Substitutions in a nanobody against a bacterial GIY-YIG nuclease family protein

The nanobody covers a surface of its target, a bacterial GIY-YIG nuclease family protein, formed by a helix that ends in arginines, a strand near the C terminus, and the first residues of the chain.

Target sequence: MPASESGSYLLLLHLERPATLRIGALGVHALPAGYYLYAGSALGSGGLGARLGRHLRREKRRHWHIDYLLEAAEVVEVWVVRGGERRECDLARAALALPCASAPIPRFGASDCRCPAHLVHLPRRPRREEVGMGVEGYGAL

Starting nanobody: QVQLQESGGGLVQAGGSLRLSCAVSGITGIFEGMYWYRQAPGKQRELVAIISSDGKKLYADSAKGRFTISRDNTKNTVYLQMDNLKPEDTAVYYCNAEDRSSEYWGQGTQVTVSS

Predicted starting complex, target first:
């Protein structure tokens, strides 16, 4: 049987209109329109495929901060680093280093680390090549 | 017992097309996620495409524009239409399906694209 593939990833999200959202215990936040990069990892038994499939599902129990955002924003691409090492903090830092990047919700997705946040806002669509780290891409079209 | 059976693989010349099917038996409902993976000799298995129960799709960059994933919930079947095939697409293609607590894998179907 083929082994499930592990990795870390950035979800590229598009929020067409500004939204005010409750993000679980982080409270209510006003989010500008534009693009968001969310850093996560899929090191469990289901691997990258199962994790990405879960992010695409409309009907799901909200568990992570990202689940609340996905009610308003659409997944456009996913950029992946394969391997069993947890790289989500590296990816979050790379996203924050992009031109015009900001972290509108402090500590979003960062409960297990000391990163400022794992969600980054960009006013323009970033290119995968700007992140580096040898990421591979998946897209909706 | 849930079983997934791939079919539709084979030998095709570059530029040609194949349609892979994955029939799911042993369940009466629909799966939340259905997937195509592939594994070429000496390489790691890679995710090719996802389709959710509500029809949202993701494709690997290597497949976008050439491959189309679809599903027929009345037959519990997922498809991968592969057009403009290239030698680099040569691999064993695996169907994968997921419900709330379990995942299921087919045995694979070989696709070989000659130049």
């Amino acid at each position: 049987m083929p082994a499930s593939e592990s990795g870390s990833y950035l979800l590229l999200l598009h929020l067409e209109r500004p939204a005010t959202l409750r993000i679980g215990a982080l409270g209510v936040h006003a989010l500008p329109a534009g693009y968001y990069l969310y850093a996560g990892s899929a090191l469990g038994s289901g691997g990258l495929g199962a994790r990405l499939g879960r992010h695409l599902r409309r009907e799901k129990r909200r568990h992570w901060h990202i689940d609340y955002l996905l009610e308003a924003a659409e997944v456009v691409e996913v950029w992946v680093v394969r391997g069993g090492e947890r790289r989500e903090c590296d990816l979050a830092r790379a996203a924050l280093a992009l031109p015009c990047a900001s972290a509108p919700i402090p500590r979003f997705g960062a409960s297990d680390c000391r990163c400022p946040a794992h969600l980054v806002h960009l006013p323009r669509r970033p290119r995968r090549e700007e992140v580096g780290m040898g990421v591979e891409g998946y897209g909706a079209l | 017992q849930v079983q997934l059976q791939e079919s539709g693989g084979g030998l095709v010349q570059a530029g040609g097309s194949l349609r892979l099917s994955c029939a799911v038996s042993g369940i009466t409902g629909i799966f939340e996620g259905m997937y195509w993976y592939r594994q070429a000799p000496g390489k790691q298995r890679e995710l090719v495409a996802i389709i959710s129960s509500d029809g949202k799709k993701l494709y690997a960059d290597s497949a976008k524009g050439r491959f189309t994933i679809s599903r027929d919930n009345t037959k519990n079947t997922v498809y991968l239409q592969m057009d403009n095939l290239k030698p680099e697409d040569t691999a064993v293609y695996y169907c994968n399906a997921e419900d709330r607590s379990s995942e299921y894998w087919g045995q694979g179907t070989q696709v070989t694209v000659s130049s």

All structures and binding outcomes described here come from computation, and none has been measured. Residues are numbered sequentially along each chain, with no antibody numbering scheme.

At the start, binder Tyr35 and Ile50 lie against the target helix around Gly49 and Gly53, while binder Glu32 and Asp54 pair with target Arg57 and Arg58. Binder Tyr59 and Asp61 form backbone hydrogen bonds with the target strand at Gly139 and Gly137. Binder Leu58 touches both helix and strand.

1. L58W, in CDR2, makes predicted binding much weaker than in the starting design. The leucine sits between target Leu56 on the helix and target Gly139 and Ala140 near the chain's end. With tryptophan, the model cannot place the nanobody reliably, so its new contacts are unknown. The indole ring is probably too large for this space, and the starting design is kept.

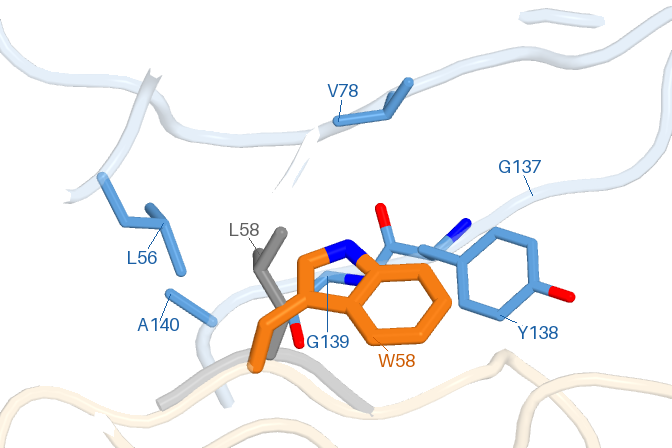
L58W laid onto the earlier design's pose near target Leu56, Val78 and Gly137 to Ala140, with the old side chain gray, the new one orange and target residues blue. Only one of the repeated predictions is pictured each time, with dashes for its possible hydrogen bonds; a bond that most other predictions lack is treated as absent in the text.

2. F31I, in CDR1, is favored by the calculation. Neither phenylalanine nor isoleucine keeps a consistent contact with the target here, although binder Leu58 gains packing against target Val78 and Tyr138. An indirect effect on loop shape is possible, but the contacts do not establish a cause. This mutant becomes the best design so far.

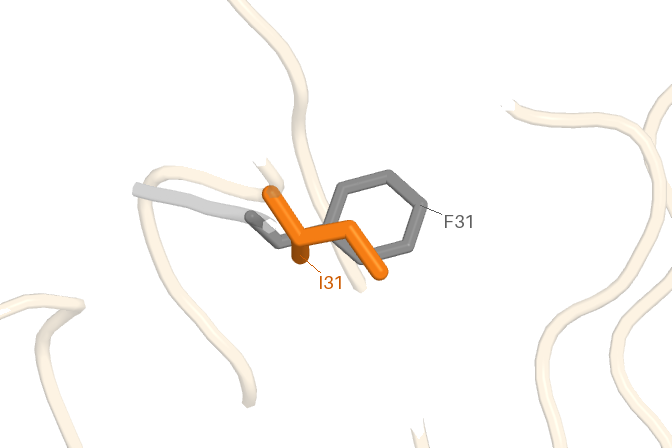
F31I, with no target residue near enough to be drawn.

3. S53K, in CDR2, reduces predicted binding. The serine only grazes target Arg57, whereas the lysine forms a salt bridge with target Glu59. Binder Lys56 also pairs with target Glu74, while binder Leu58 loses contact with target Tyr138. Charge pairs on a surface compete with water and may not repay lost hydrophobic packing. Ser53 stays.

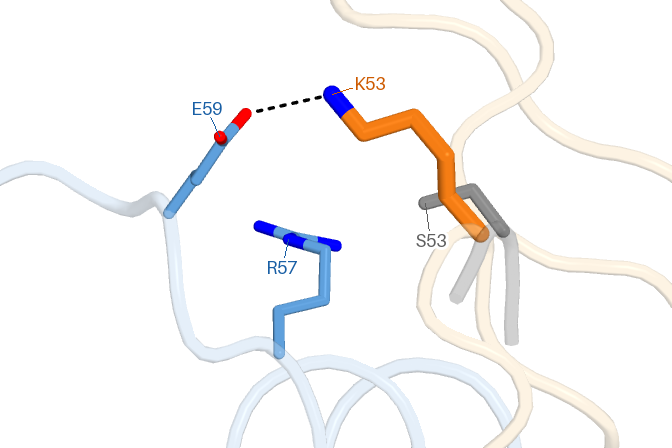
S53K with target Arg57 and Glu59.

4. Y35T, in CDR1, is predicted to be damaging. The tyrosine rests on target Gly49 and Ala50, while threonine scarcely reaches Gly49. A salt bridge that binder Glu98 makes with target Arg57 in the best design so far also disappears. Glycine and alanine leave a flat helix face, which a ring probably covers better than a short side chain can. Tyr35 is retained.

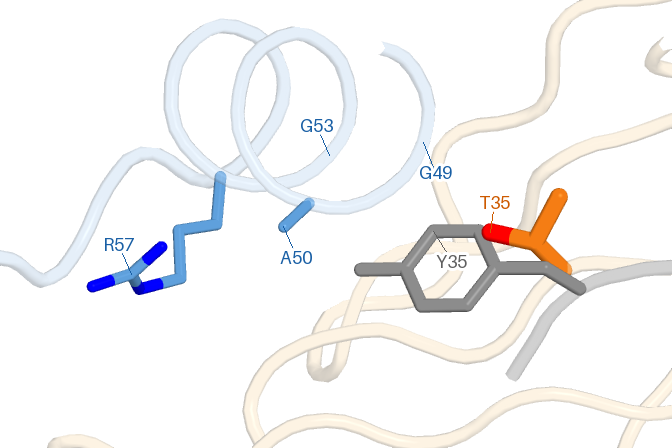
Y35T beside target Gly49, Ala50, Gly53 and Arg57.

5. G33T in CDR1 and S52T in CDR2 together improve predicted binding. Binder Gly33 has no stable contact, and Thr33 lightly touches target Gly53 and Arg57. Binder Ser52 only brushes target Arg57, while Thr52 packs against both it and target Leu56. Binder Tyr35 gains contact with target Gly53, though binder Glu32 loses its salt bridge to Arg57. A little added bulk seems to improve the fit along the helix, but neither substitution can be credited alone. Both are carried forward.

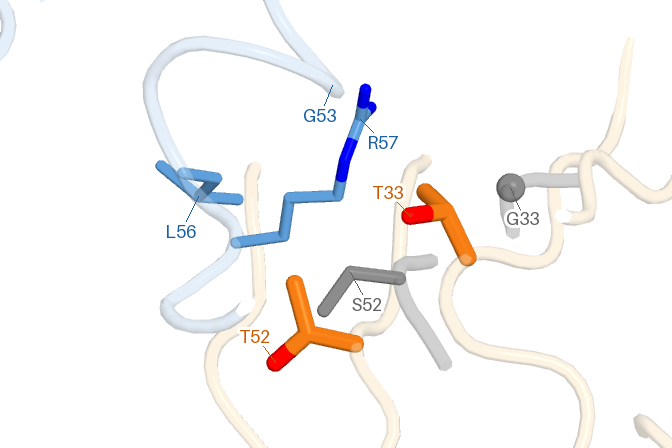
S52T and G33T with target Gly53, Leu56 and Arg57.

6. With K56T, in CDR2, the nanobody is less likely to bind, by the model. The lysine lies against target Leu56, despite the nearby positive charge of target Arg58, while threonine makes only glancing contact with target Leu56 and Leu141. The backbone hydrogen bond of binder Tyr59 shifts from target Gly139 to Ala140. A long side chain's reach may matter more here than relief of charge repulsion. The substitution is dropped.

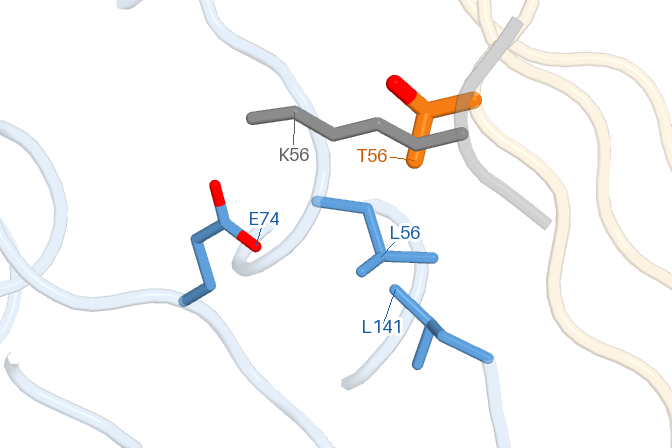
K56T with target Leu56, Glu74 and Leu141.

7. E98L, in CDR3, is disfavored by the calculation. It trades a salt bridge with target Arg57 for packing on target Ala50. Binder Glu32 takes up the pairing with Arg57, but binder Tyr35 and Ile50 both lose contact with target Gly53. A small hydrophobic contact seems a poor replacement for this charge pair, and Glu98 stays.

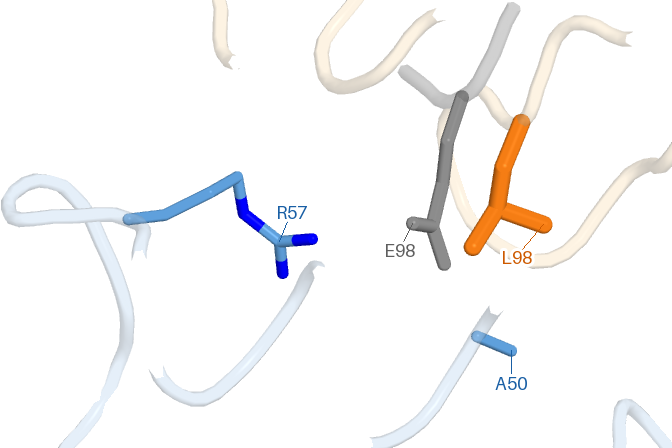
E98L with target Ala50 and Arg57.

8. I50W, D54W and K57W, all in CDR2, greatly reduce predicted binding. Beforehand, binder Ile50 fits against target Leu52, Gly53 and Leu56, binder Asp54 pairs with target Arg58, and binder Lys57 hardly meets the target. The mutant has no dependable binding orientation. Crowding at the helix and loss of the charge pair are plausible causes that cannot be separated. None of the substitutions is kept.

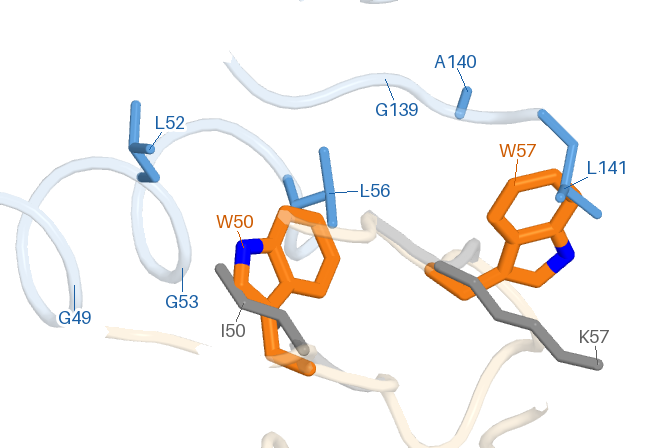
I50W and K57W laid onto the earlier design's pose, with target Gly49, Leu52, Gly53, Leu56 and Gly139 to Leu141.

9. T33A in CDR1, with D54E and L58F in CDR2, gives weaker predicted binding. Ala33 gives up the threonine's light touch on the helix. Glu54 packs against target Arg58 and bonds to its backbone, replacing the aspartate's salt bridge. Phe58 loses the leucine's contacts with target Leu52 and Val78 and reaches target Val75, Val76 and Glu77. The ring may fit poorly where leucine sits, though any of these changes could contribute. The best design so far is unchanged.

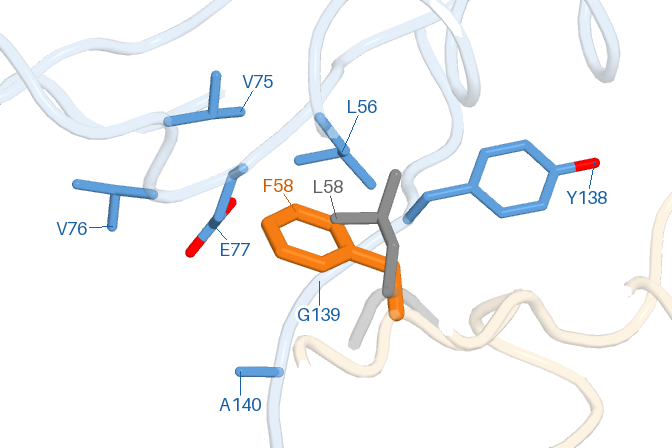
L58F with target Leu56, Val75 to Glu77 and Tyr138 to Ala140.

10. K56R in CDR2, with D99H and S102D in CDR3, is predicted to be advantageous. Where the lysine packs on target Leu56, the arginine hydrogen-bonds to that residue's backbone and lies against target Arg58, despite their like charges. Binder Thr33 gains a hydrogen bond to target Arg57. Binder positions 99 and 102 make no lasting contact before or after. Arginine's flat guanidinium group, suited to both packing and hydrogen bonding, offers one explanation, but indirect effects from CDR3 cannot be excluded. All three substitutions are carried forward.

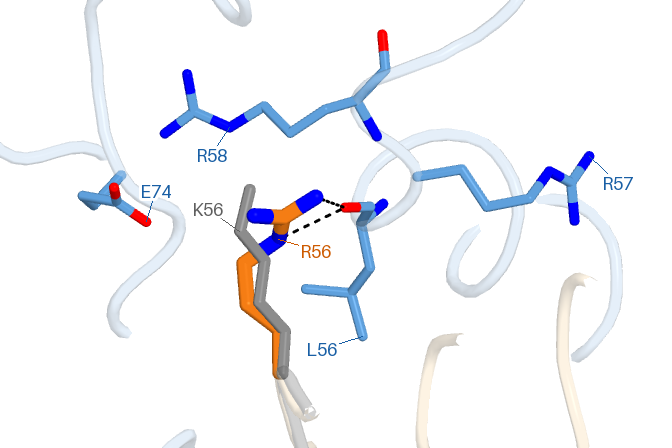
K56R with target Leu56, Arg57, Arg58 and Glu74.

11. T33Y, in CDR1, is strongly disfavored by the calculation. The threonine's hydrogen bond to target Arg57 gives way to packing across target Gly53, Arg54 and Arg57. New polar contacts appear nearby, but binder Tyr35 loses target Gly53 and binder Asp61 loses a hydrogen bond to target Gly137. The large ring probably disturbs how the rest of the nanobody sits. Thr33 is kept.

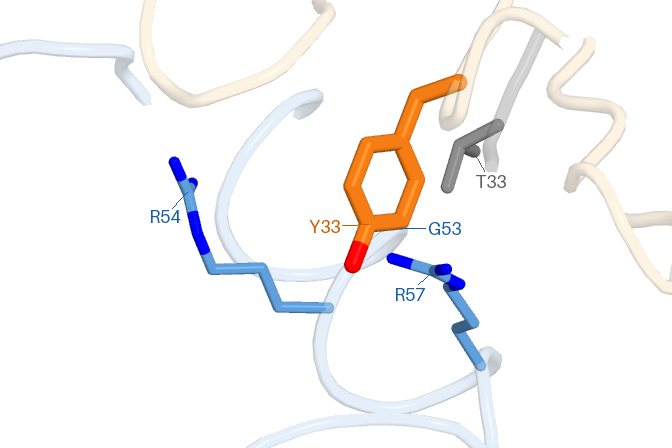
T33Y with target Gly53, Arg54 and Arg57.

12. T33I and Y35R in CDR1, with Y59D in CDR2, reduce predicted binding. Ile33 touches target Gly53 and Arg57 but has no hydroxyl for the hydrogen bond. Arg35 bonds to the backbone of target Gly49 while giving up the tyrosine's cover of Ala50 and Gly53. Asp59 keeps the backbone bond to target Gly139, which needs no particular side chain, but loses packing on target Leu141. These losses may add up, and the mutant is set aside.

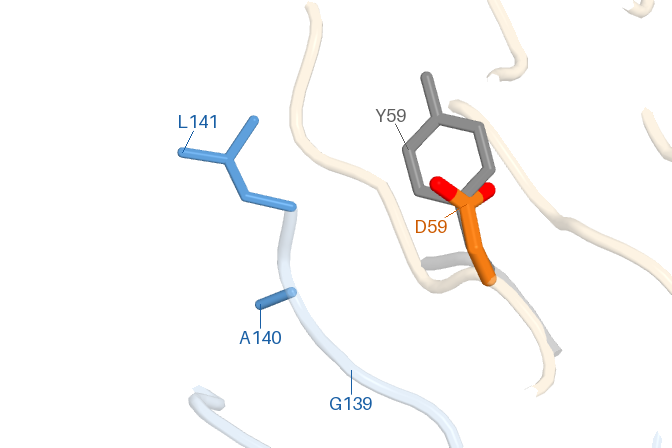
Y59D with target Gly139, Ala140 and Leu141.

13. T33V in CDR1 and H99N in CDR3 leave the nanobody less likely to bind, by the model. Valine has nearly threonine's shape and still touches target Arg57, but cannot hydrogen-bond to it. Binder Ile50 and Thr52 also lose contact with target Gly53 and Arg57, respectively. Neither residue at position 99 holds onto the target, so the missing hydroxyl is the likelier cause, though it is not tested alone. Neither substitution is kept.

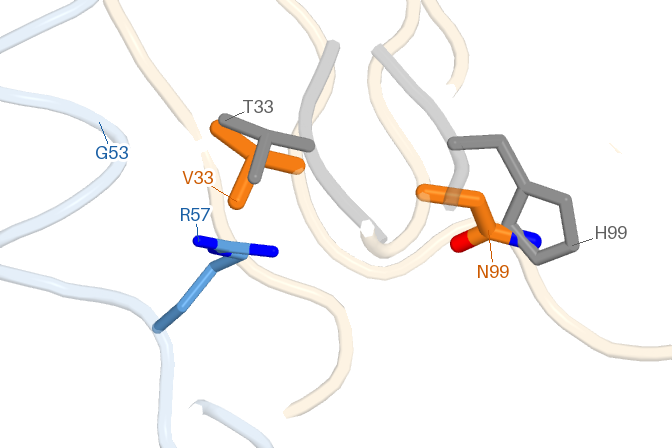
T33V and H99N with target Gly53 and Arg57.

14. T52L, in CDR2, is predicted to be damaging. Leucine contacts target Leu56 and Arg57 just as threonine does, so its own partners do not explain the result. Nearby, binder Ile50 loses target Gly53 and binder Leu58 loses target Ala140, which suggests that the longer side chain displaces its neighbors. Thr52 stays.

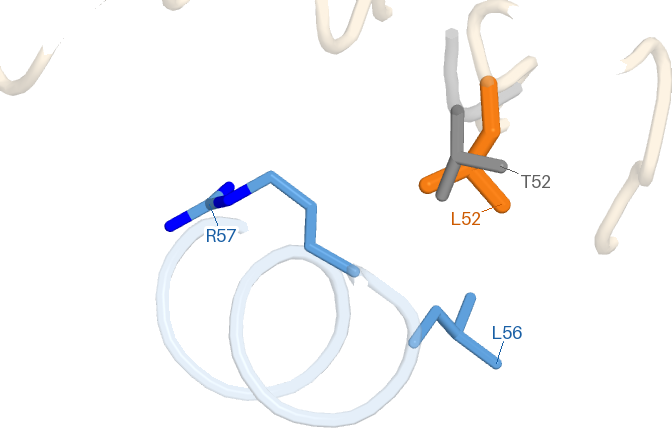
T52L with target Leu56 and Arg57.

15. Y35E in CDR1 and E98W in CDR3 make predicted binding much weaker. Glu35 retains the tyrosine's contact with target Gly49 but not those with Ala50 and Gly53. Trp98 rests on target Ala50 in place of the salt bridge to target Arg57. Putting a charge on the flat helix face while removing one that has a partner is probably costly on both counts. The pair is dropped.

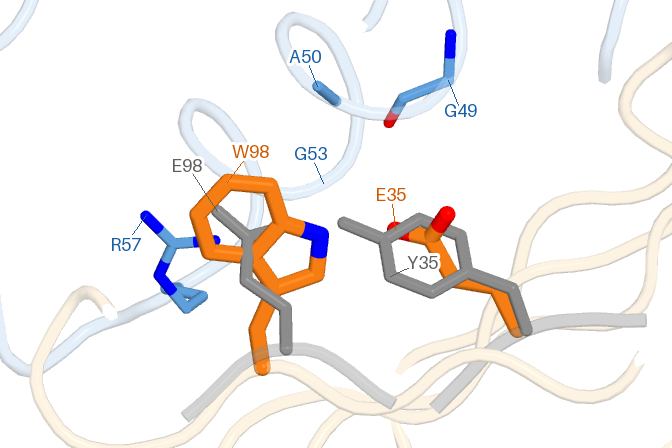
Y35E and E98W with target Gly49, Ala50, Gly53 and Arg57.

16. L58Y, in CDR2, sharply reduces predicted binding. Tyrosine keeps the leucine's partners, adds target Leu52, Val78 and Leu141, and hydrogen-bonds to the backbone of target Gly139. However, the backbone bond of binder Tyr59 moves from Gly139 to target Ala140, and binder Ala60 loses target Tyr138. The ring appears to gain its contacts at the expense of the alignment along the strand. Leu58 is retained.

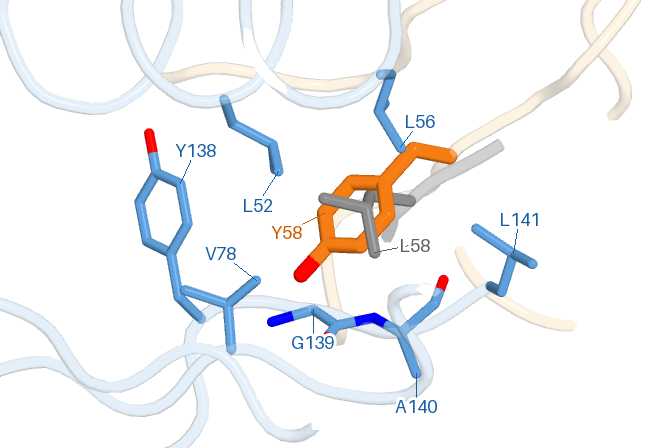
L58Y with target Leu52, Leu56, Val78 and Tyr138 to Leu141.

17. T33S and Y35E, both in CDR1, are together disfavored by the calculation. Serine keeps a hydroxyl, yet it loses the hydrogen bond to target Arg57 and only skims target Gly53. Glu35 again touches target Gly49 alone, leaving Ala50 and Gly53 without the ring. Threonine's methyl group may help orient its hydroxyl, but the loss of tyrosine could also account for the outcome. Neither substitution is carried forward.

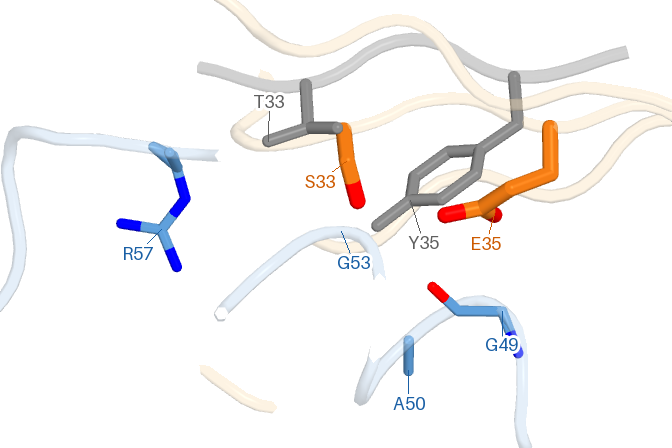
Y35E and T33S with target Gly49, Ala50, Gly53 and Arg57.

The best design overall is mutant 10, which carries F31I, G33T, S52T, K56R, D99H and S102D. Its predicted binding is much stronger than that of the starting nanobody, and its interface is modelled with confidence.

Final nanobody: QVQLQESGGGLVQAGGSLRLSCAVSGITGIIETMYWYRQAPGKQRELVAIITSDGRKLYADSAKGRFTISRDNTKNTVYLQMDNLKPEDTAVYYCNAEHRSDEYWGQGTQVTVSS

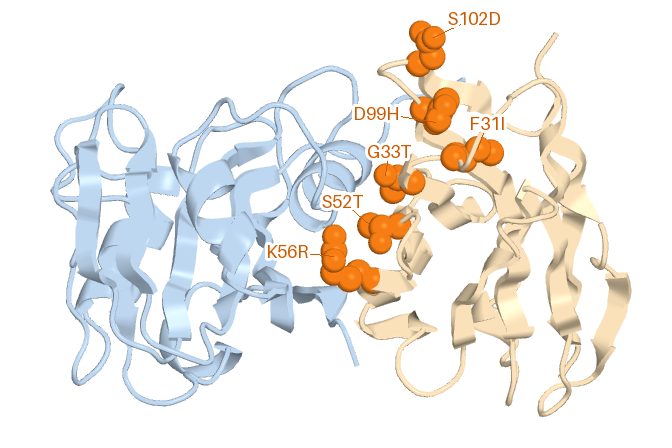
The whole final complex, with the target pale blue, the binder pale orange and the side chains that differ from the start as orange spheres.

Along the target helix, the predictions favor a close fit: tyrosine at binder position 35 over target Gly49, Ala50 and Gly53, with compact, branched Ile50 and Thr52 against target Leu56. At the helix's arginine end they favor well-placed polar groups. Binder Thr33 hydrogen-bonds to target Arg57, binder Glu98 pairs with its charge, and the long binder Arg56 reaches the backbone of target Leu56. The support for arginine over lysine comes only from a combined mutant.

Along the target strand, the favored design keeps leucine at binder position 58 and backbone hydrogen bonds from binder Tyr59 and Asp61 to target Gly139 and Gly137. Its framework also contributes, through residues that were never varied: Asp61 pairs with target Arg128, Leu47 and Ala60 meet target Tyr138, and Tyr94 and Trp105 meet target Met1. Away from direct contact, isoleucine is preferred to phenylalanine at binder position 31.

The predictions argue against aromatic rings at binder positions 33 and 58, leucine at 52, lysine at 53, a short side chain at 56, and replacing Tyr35 or Glu98. They favor side chains that let the nanobody sit on helix and strand together, even over larger ones that touch more of the target.